# Mutating a minibinder against an asparagine synthetase domain-containing protein

The target is a bacterial asparagine synthetase domain-containing protein, and the sequence used here may represent just one domain of it.

Target sequence: MRYLLQPIPFSVRAYSLPDLFAGKLHAVLFRKWGSRVKGRDWYDMVWFAGRHPSVSLTHLEQRMRQSGNWTEPKSLDAADLRRLLLDAVARLDIDQARAEVVPFVRDRRALDVWSAGFFTDVIGRITPASGTGDKP

The site is built from helices and loops. The target's helices supply nonpolar and aromatic residues (Leu17, Leu20, Tyr43, Trp47, Phe48, Pro103, Phe104) and charged ones (Arg40, Asp44). Its loops add Phe10, Tyr15, Arg31, Lys38 and Arg106, among others. The binder is a 68-residue minibinder with three helices.

Starting binder: MSEFEEVIEYIIDQIFNVVEYLKKNGISEEEIKNKAYFVAADMGKDFGIYSPELYKLAEEIIEEELKQ

All structures and effects described here come from computation, and none from experiment. Each round makes one mutation in the parent, the best design so far, and is compared with it.

## Round 1: Phe4Val

The binder's Phe4, early in helix 1, rests against the target's Val12. With valine in its place, predicted affinity falls. Val4 still touches Val12, but so short a side chain probably buries less nonpolar surface.

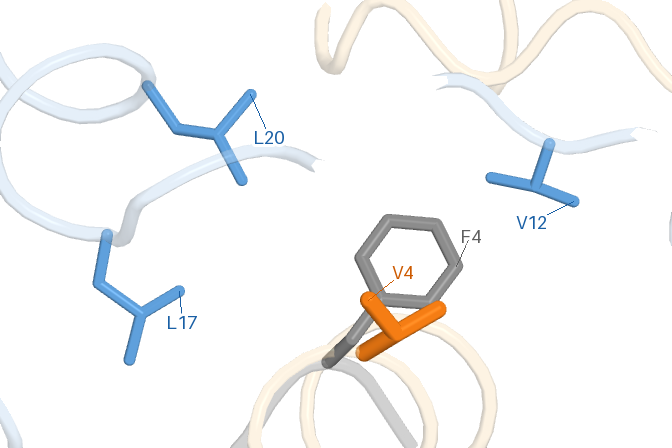
Phe4Val near the target's Val12, Leu17 and Leu20, with the old side chain gray, the new one orange and target residues blue. Here and below, any dashes link polar atoms that lie close in one sampled model; the description keeps to bonds found in a majority of the models.

## Round 2: Tyr10Phe

Tyr10, in binder helix 1, lies against the target's Tyr43, Asp44 and Trp47 and hydrogen-bonds to Asp44. Removing its hydroxyl makes computed binding go up, and this design becomes the parent.

The phenylalanine keeps the same neighbors, while the binder's Gln14 now hydrogen-bonds to Asp44. The binder's Phe4 and Val7 also gain contacts with the target's Tyr15 and Phe48, respectively. The ring seems to be what matters, with glutamine taking over the polar role.

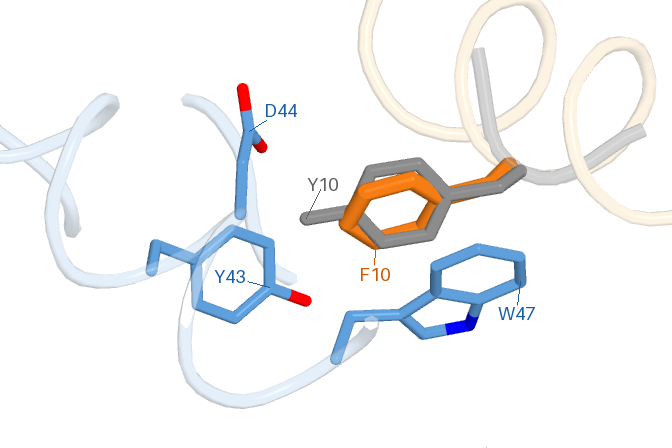
Tyr10Phe with the target's Tyr43, Asp44 and Trp47.

## Round 3: Asn17Phe

The binder's Asn17, in helix 1, hydrogen-bonds to the backbone of the target's Phe104 and contacts Phe104, Val105 and Arg106. Predicted affinity falls sharply with phenylalanine here, and the binder can no longer be placed reliably. The ring cannot replace the amide's hydrogen bond and may be too bulky to sit so near the target's backbone.

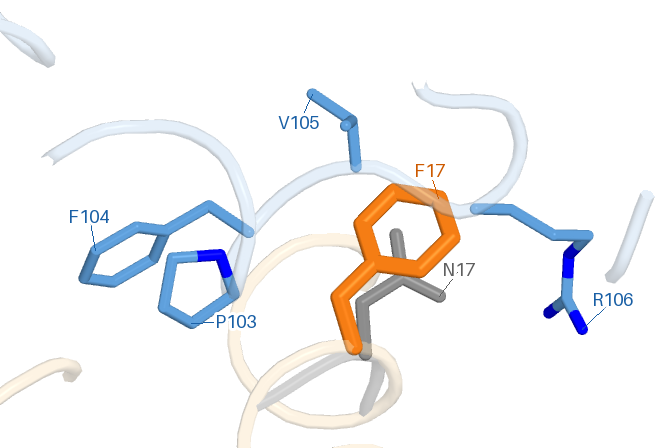
Asn17Phe, overlaid on the parent's pose, with the target's Pro103, Phe104, Val105 and Arg106.

## Round 4: Phe16Trp

Phe16, in binder helix 1, leans on the target's Arg2. On changing it to tryptophan, computed binding goes down a long way. Trp16 meets the target's Met1 instead, and the binder's Phe4 and Ile49 both lose the target's Tyr15. The larger ring may push the binder out of register.

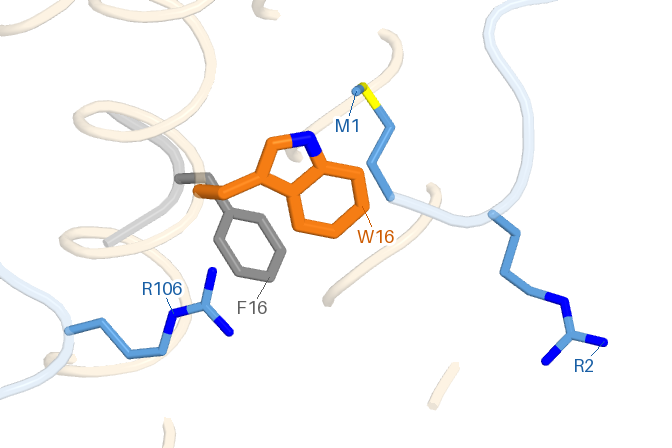
Phe16Trp with the target's Met1, Arg2 and Arg106.

## Round 5: Tyr21Glu

The binder's Tyr21, late in helix 1, covers the target's Pro103. Glutamate brings a large fall in predicted affinity, and no dependable model of the complex emerges. Aromatic rings stack well on proline, and a carboxylate is presumably a poor substitute.

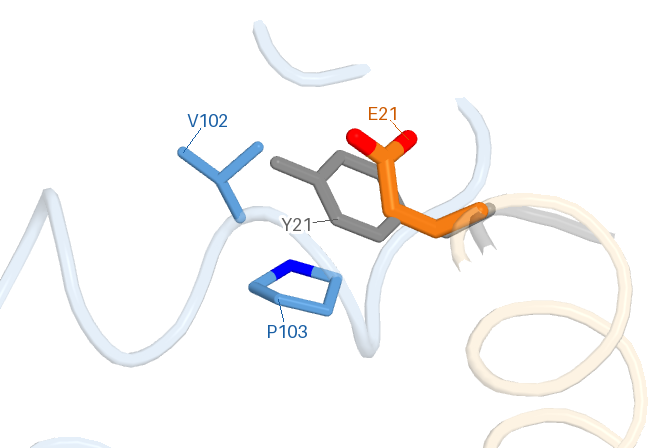
Tyr21Glu, overlaid on the parent's pose, with the target's Val102 and Pro103.

## Round 6: Ile49Leu

Ile49, in the binder's loop between helices 2 and 3, nestles against the target's Tyr15 and Leu20. Computed binding goes down steeply with leucine, which only grazes Leu20. The two side chains are isomers, so the likely issue is shape: isoleucine branches next to the backbone, leucine one carbon farther out.

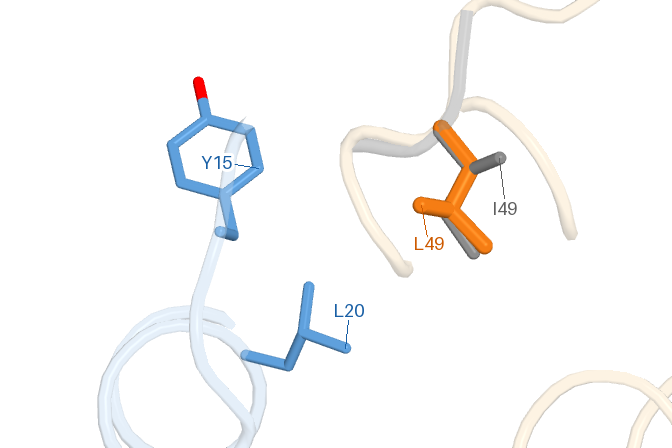
Ile49Leu with the target's Tyr15 and Leu20.

## Round 7: Tyr21Asn

This round replaces the binder's Tyr21, which lies on the target's Pro103, with a small neutral amide. Predicted affinity falls heavily. Asn21 hardly reaches Pro103, and the binder's distant Phe4 and Val7 lose contacts too. Since both charged and neutral replacements do badly, the missing ring is the likelier cause than charge.

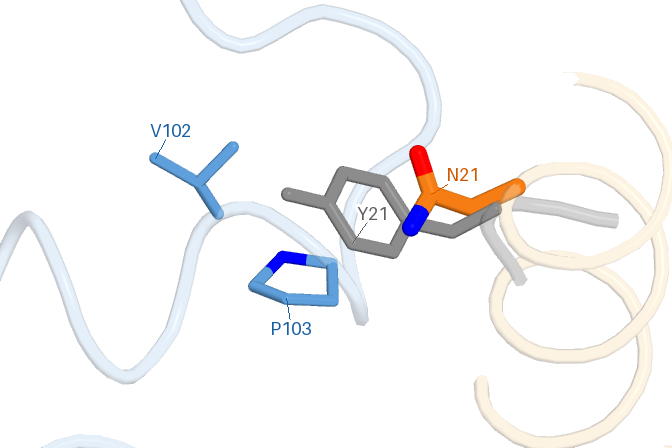
Tyr21Asn with the target's Val102 and Pro103.

## Round 8: Asp13Trp

Asp13, in binder helix 1, forms a salt bridge with the target's Arg106. Tryptophan sends computed binding far down. Its ring lies against Arg106 but cannot pair with the charge, and the binder's Phe16 loses the target's Arg2. The lost salt bridge and the added bulk may both contribute.

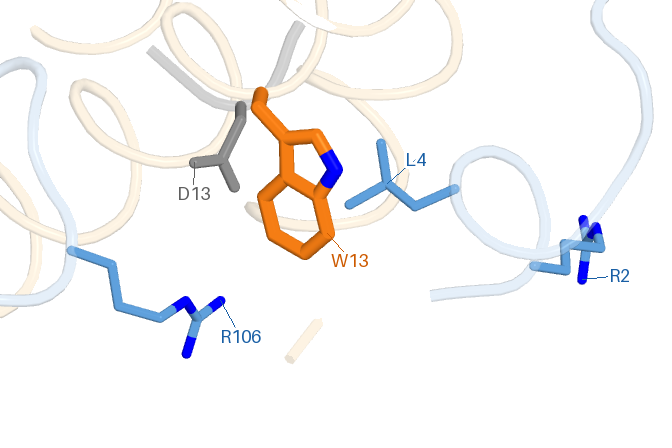
Asp13Trp with the target's Arg2, Leu4 and Arg106.

## Round 9: Ser51Ala

The binder's Ser51, in the loop before helix 3, touches the target's Phe10. With alanine, predicted affinity falls by a wide margin. Ala51 makes no lasting contact with the target, and the binder's Phe4 loses the target's Tyr15 and Leu20. Serines often cap the start of a helix, so the hydroxyl may hold the loop in shape, though the contacts do not establish this.

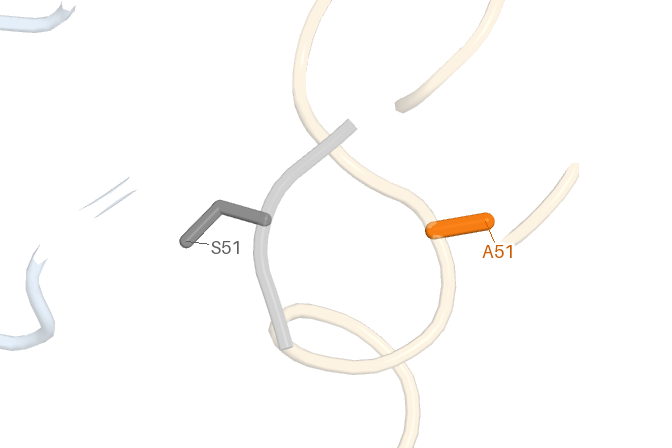
Ser51Ala, with the parent overlaid on the new pose and no target residue close enough to draw.

## Round 10: Phe16Glu

Here the binder's Phe16, which rests on the target's Arg2, becomes glutamate. Computed binding stays about level, and the parent is kept. Glu16 just brushes the target's Met1, Arg2, Tyr3 and Arg106. Together with round 4, this suggests a peripheral position that needs no ring but cannot easily take a larger one.

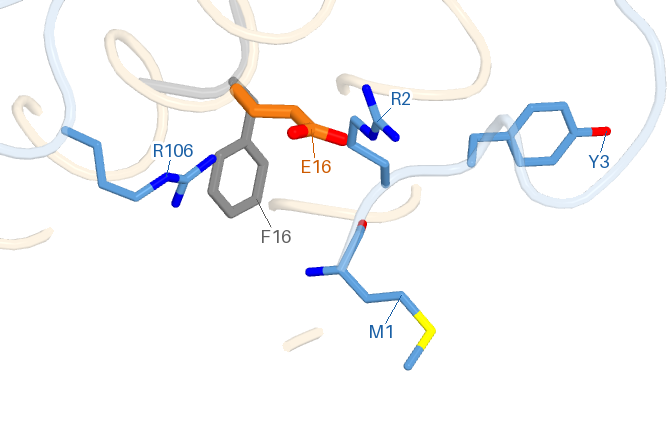
Phe16Glu with the target's Met1, Arg2, Tyr3 and Arg106.

## Round 11: Phe10Leu

The binder's Phe10 sits against the target's Tyr43, Asp44 and Trp47. Predicted affinity falls markedly when it becomes leucine. Of those partners Leu10 keeps only Trp47, and the binder's Gln14 loses Tyr43. Being hydrophobic appears insufficient: the flat ring of phenylalanine or tyrosine spans a patch that leucine cannot.

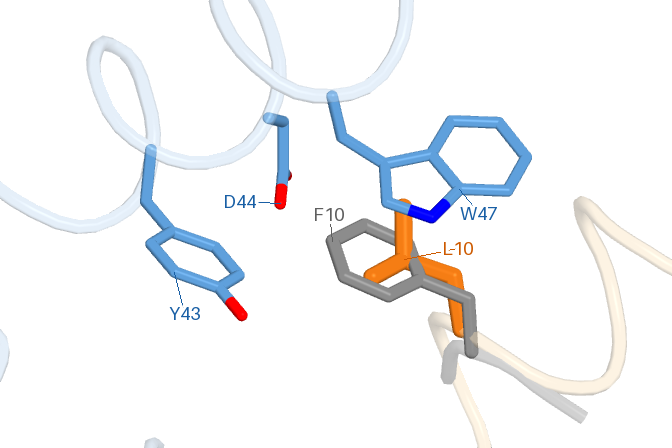
Phe10Leu with the target's Tyr43, Asp44 and Trp47.

## Round 12: Ile49Val

Valine shortens the binder's Ile49, which contacts the target's Tyr15 and Leu20, by one carbon. Computed binding goes down. Val49 has no consistent hold on the target, and the binder's Phe4 loses those same partners. Valine branches as isoleucine does, so reach seems to matter as well as shape.

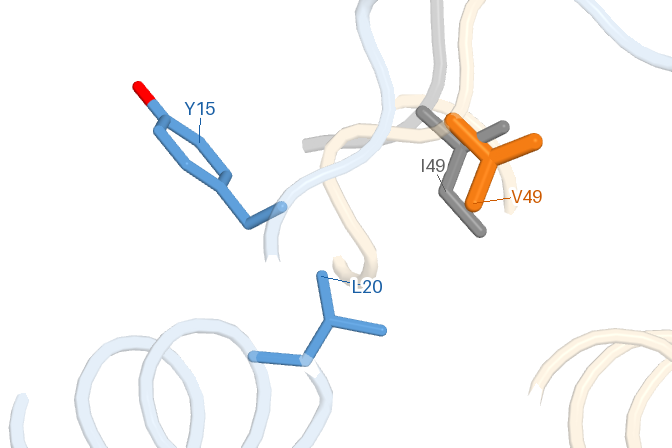
Ile49Val with the target's Tyr15 and Leu20.

## Round 13: Val18Phe

Val18, in binder helix 1, touches the target's Phe104 and makes a backbone-to-backbone hydrogen bond with Pro103. With phenylalanine, predicted affinity rises, and this variant is the new parent.

Phe18 keeps the hydrogen bond and lies against both Pro103 and Phe104, while the binder's Ile61 picks up the target's Tyr3. The ring probably covers nonpolar surface that valine left exposed.

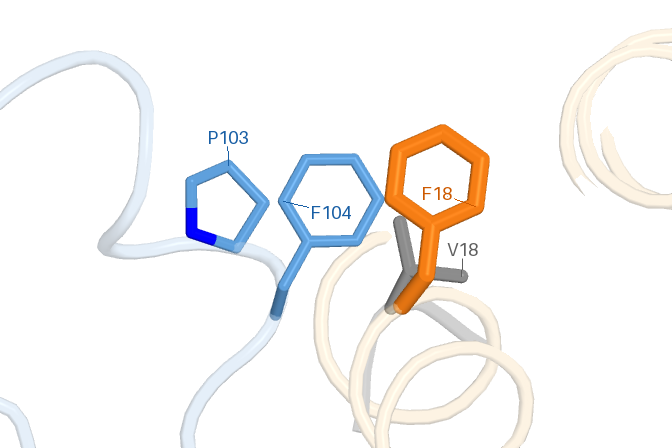
Val18Phe with the target's Pro103 and Phe104.

## Round 14: Phe4Ile

In this parent, the binder's Phe4 contacts the target's Phe10 and Tyr15. Isoleucine leaves computed binding essentially unchanged and is not carried forward. Ile4 settles against the target's Val12 and Leu17, while the binder's Ser51 and Leu54 lose the target's Phe10. Isoleucine may have enough bulk to find compensating contacts where valine, in an earlier parent, did not.

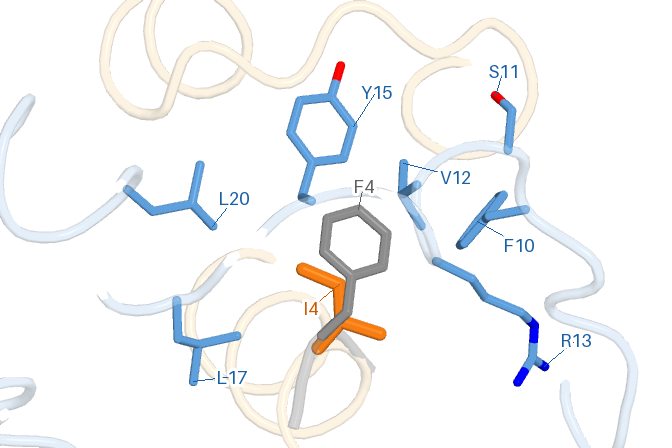
Phe4Ile with the target's Phe10, Val12, Tyr15 and Leu17.

## Round 15: Phe47Ile

Phe47, in binder helix 2, presses against the target's Asp44 and Phe48. The change to isoleucine makes predicted affinity fall. Ile47 contacts the target's Leu20 instead, and the binder's Phe4 and Ile49 lose Tyr15. The aromatic pairing with Phe48 probably helps seat this end of the helix.

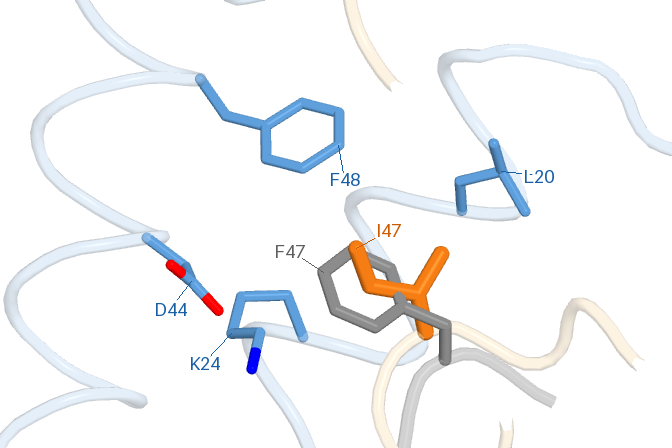
Phe47Ile with the target's Leu20, Lys24, Asp44 and Phe48.

## Round 16: Val39Thr

The binder's Val39, in helix 2, contacts the target's Phe104. Computed binding holds about steady with threonine, so the parent stays. Thr39 only skims Phe104, which suggests that this contact contributes little.

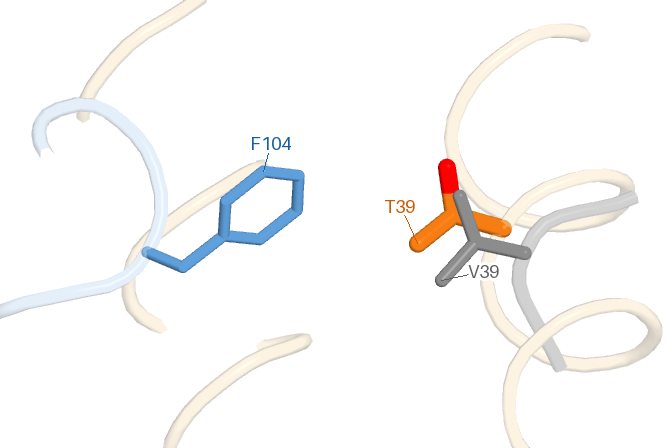
Val39Thr with the target's Phe104.

## Round 17: Ile49Leu

Leucine replaces the binder's Ile49 again, now in the parent carrying Phe18, where the isoleucine still contacts the target's Tyr15 and Leu20. Computed binding goes down, though less drastically than in round 6. Leu49 makes only a glancing contact with the target's Ala14, and the binder's Phe4 loses Tyr15. A similar result in both parents supports a specific fit for isoleucine.

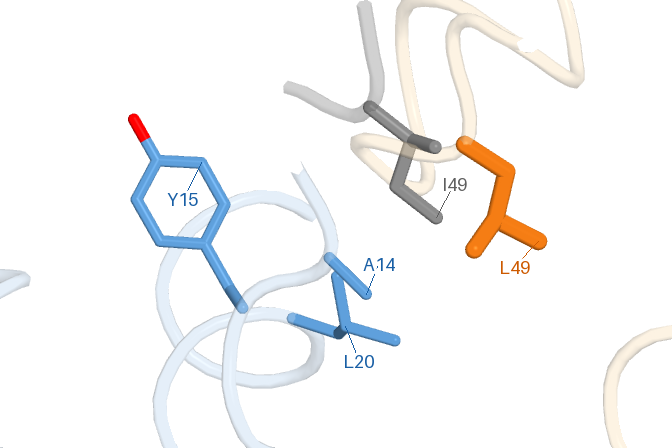
Ile49Leu with the target's Ala14, Tyr15 and Leu20.

## Round 18: Glu53Asp

Glu53, in binder helix 3, lies beside the target's Phe10. Shortening it to aspartate makes no real difference to predicted affinity, and the parent is retained. Asp53 keeps both the charge and the contact, so the extra length seems unnecessary.

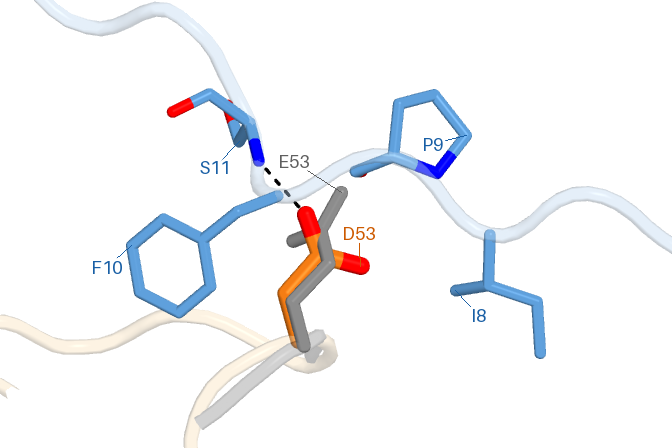
Glu53Asp with the target's Ile8, Pro9, Phe10 and Ser11.

## Round 19: Glu9Lys

Glu9, in binder helix 1, has no persistent contact with the target. Reversing its charge with lysine leaves computed binding much as it was, and the mutation is not adopted. Lys9 reaches the target's Leu4, apparently too marginal a contact to matter.

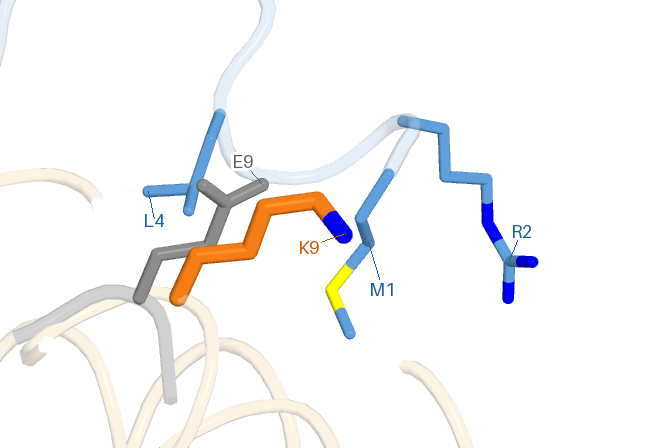
Glu9Lys with the target's Met1, Arg2 and Leu4.

## The resulting design

The best design is the one from round 13, carrying Tyr10Phe/Val18Phe. Its predicted affinity is far higher than the starting binder's, and its interface is modelled with confidence.

Final binder: MSEFEEVIEFIIDQIFNFVEYLKKNGISEEEIKNKAYFVAADMGKDFGIYSPELYKLAEEIIEEELKQ

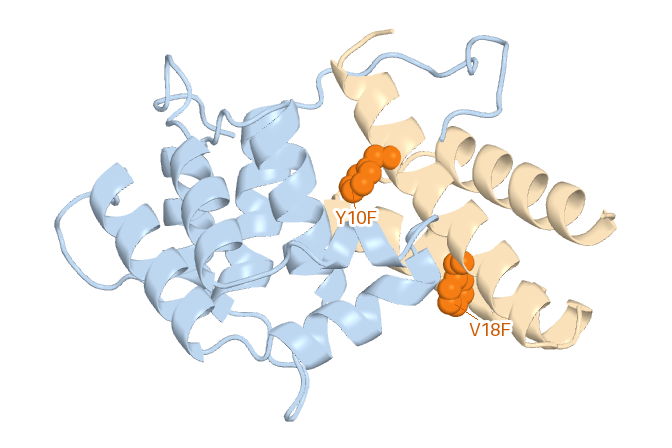
The whole final complex, with the target pale blue, the binder pale orange and the side chains that differ from the start as orange spheres.

## What this target wants from a binder

The predictions favor aromatic rings along binder helix 1: phenylalanine at position 10 against the target's Tyr43 and Trp47, phenylalanine at 18 against Pro103 and Phe104, and tyrosine at 21 over Pro103. Between them, they favor keeping the binder's Asn17, which hydrogen-bonds to the target's backbone, and Asp13, near the target's Arg106.

Elsewhere they favor the binder's Phe47 against the target's Phe48, Ile49 against Tyr15 and Leu20, serine at loop position 51, and a sizeable hydrophobic residue at position 4. The binder's Asp42 and Asp46 form modelled salt bridges with the target's Arg31, Lys38 and Arg40 patch, but their importance is untested. Binder positions 9, 16, 39 and 53 tolerate lysine, glutamate, threonine and aspartate, respectively.

The predictions argue against removing the rings at binder positions 10, 21 and 47, placing bulky aromatics at 13 and 17, or enlarging 16 to tryptophan. They also disfavor several seemingly mild swaps: valine at 4, leucine or valine at 49, and alanine at 51.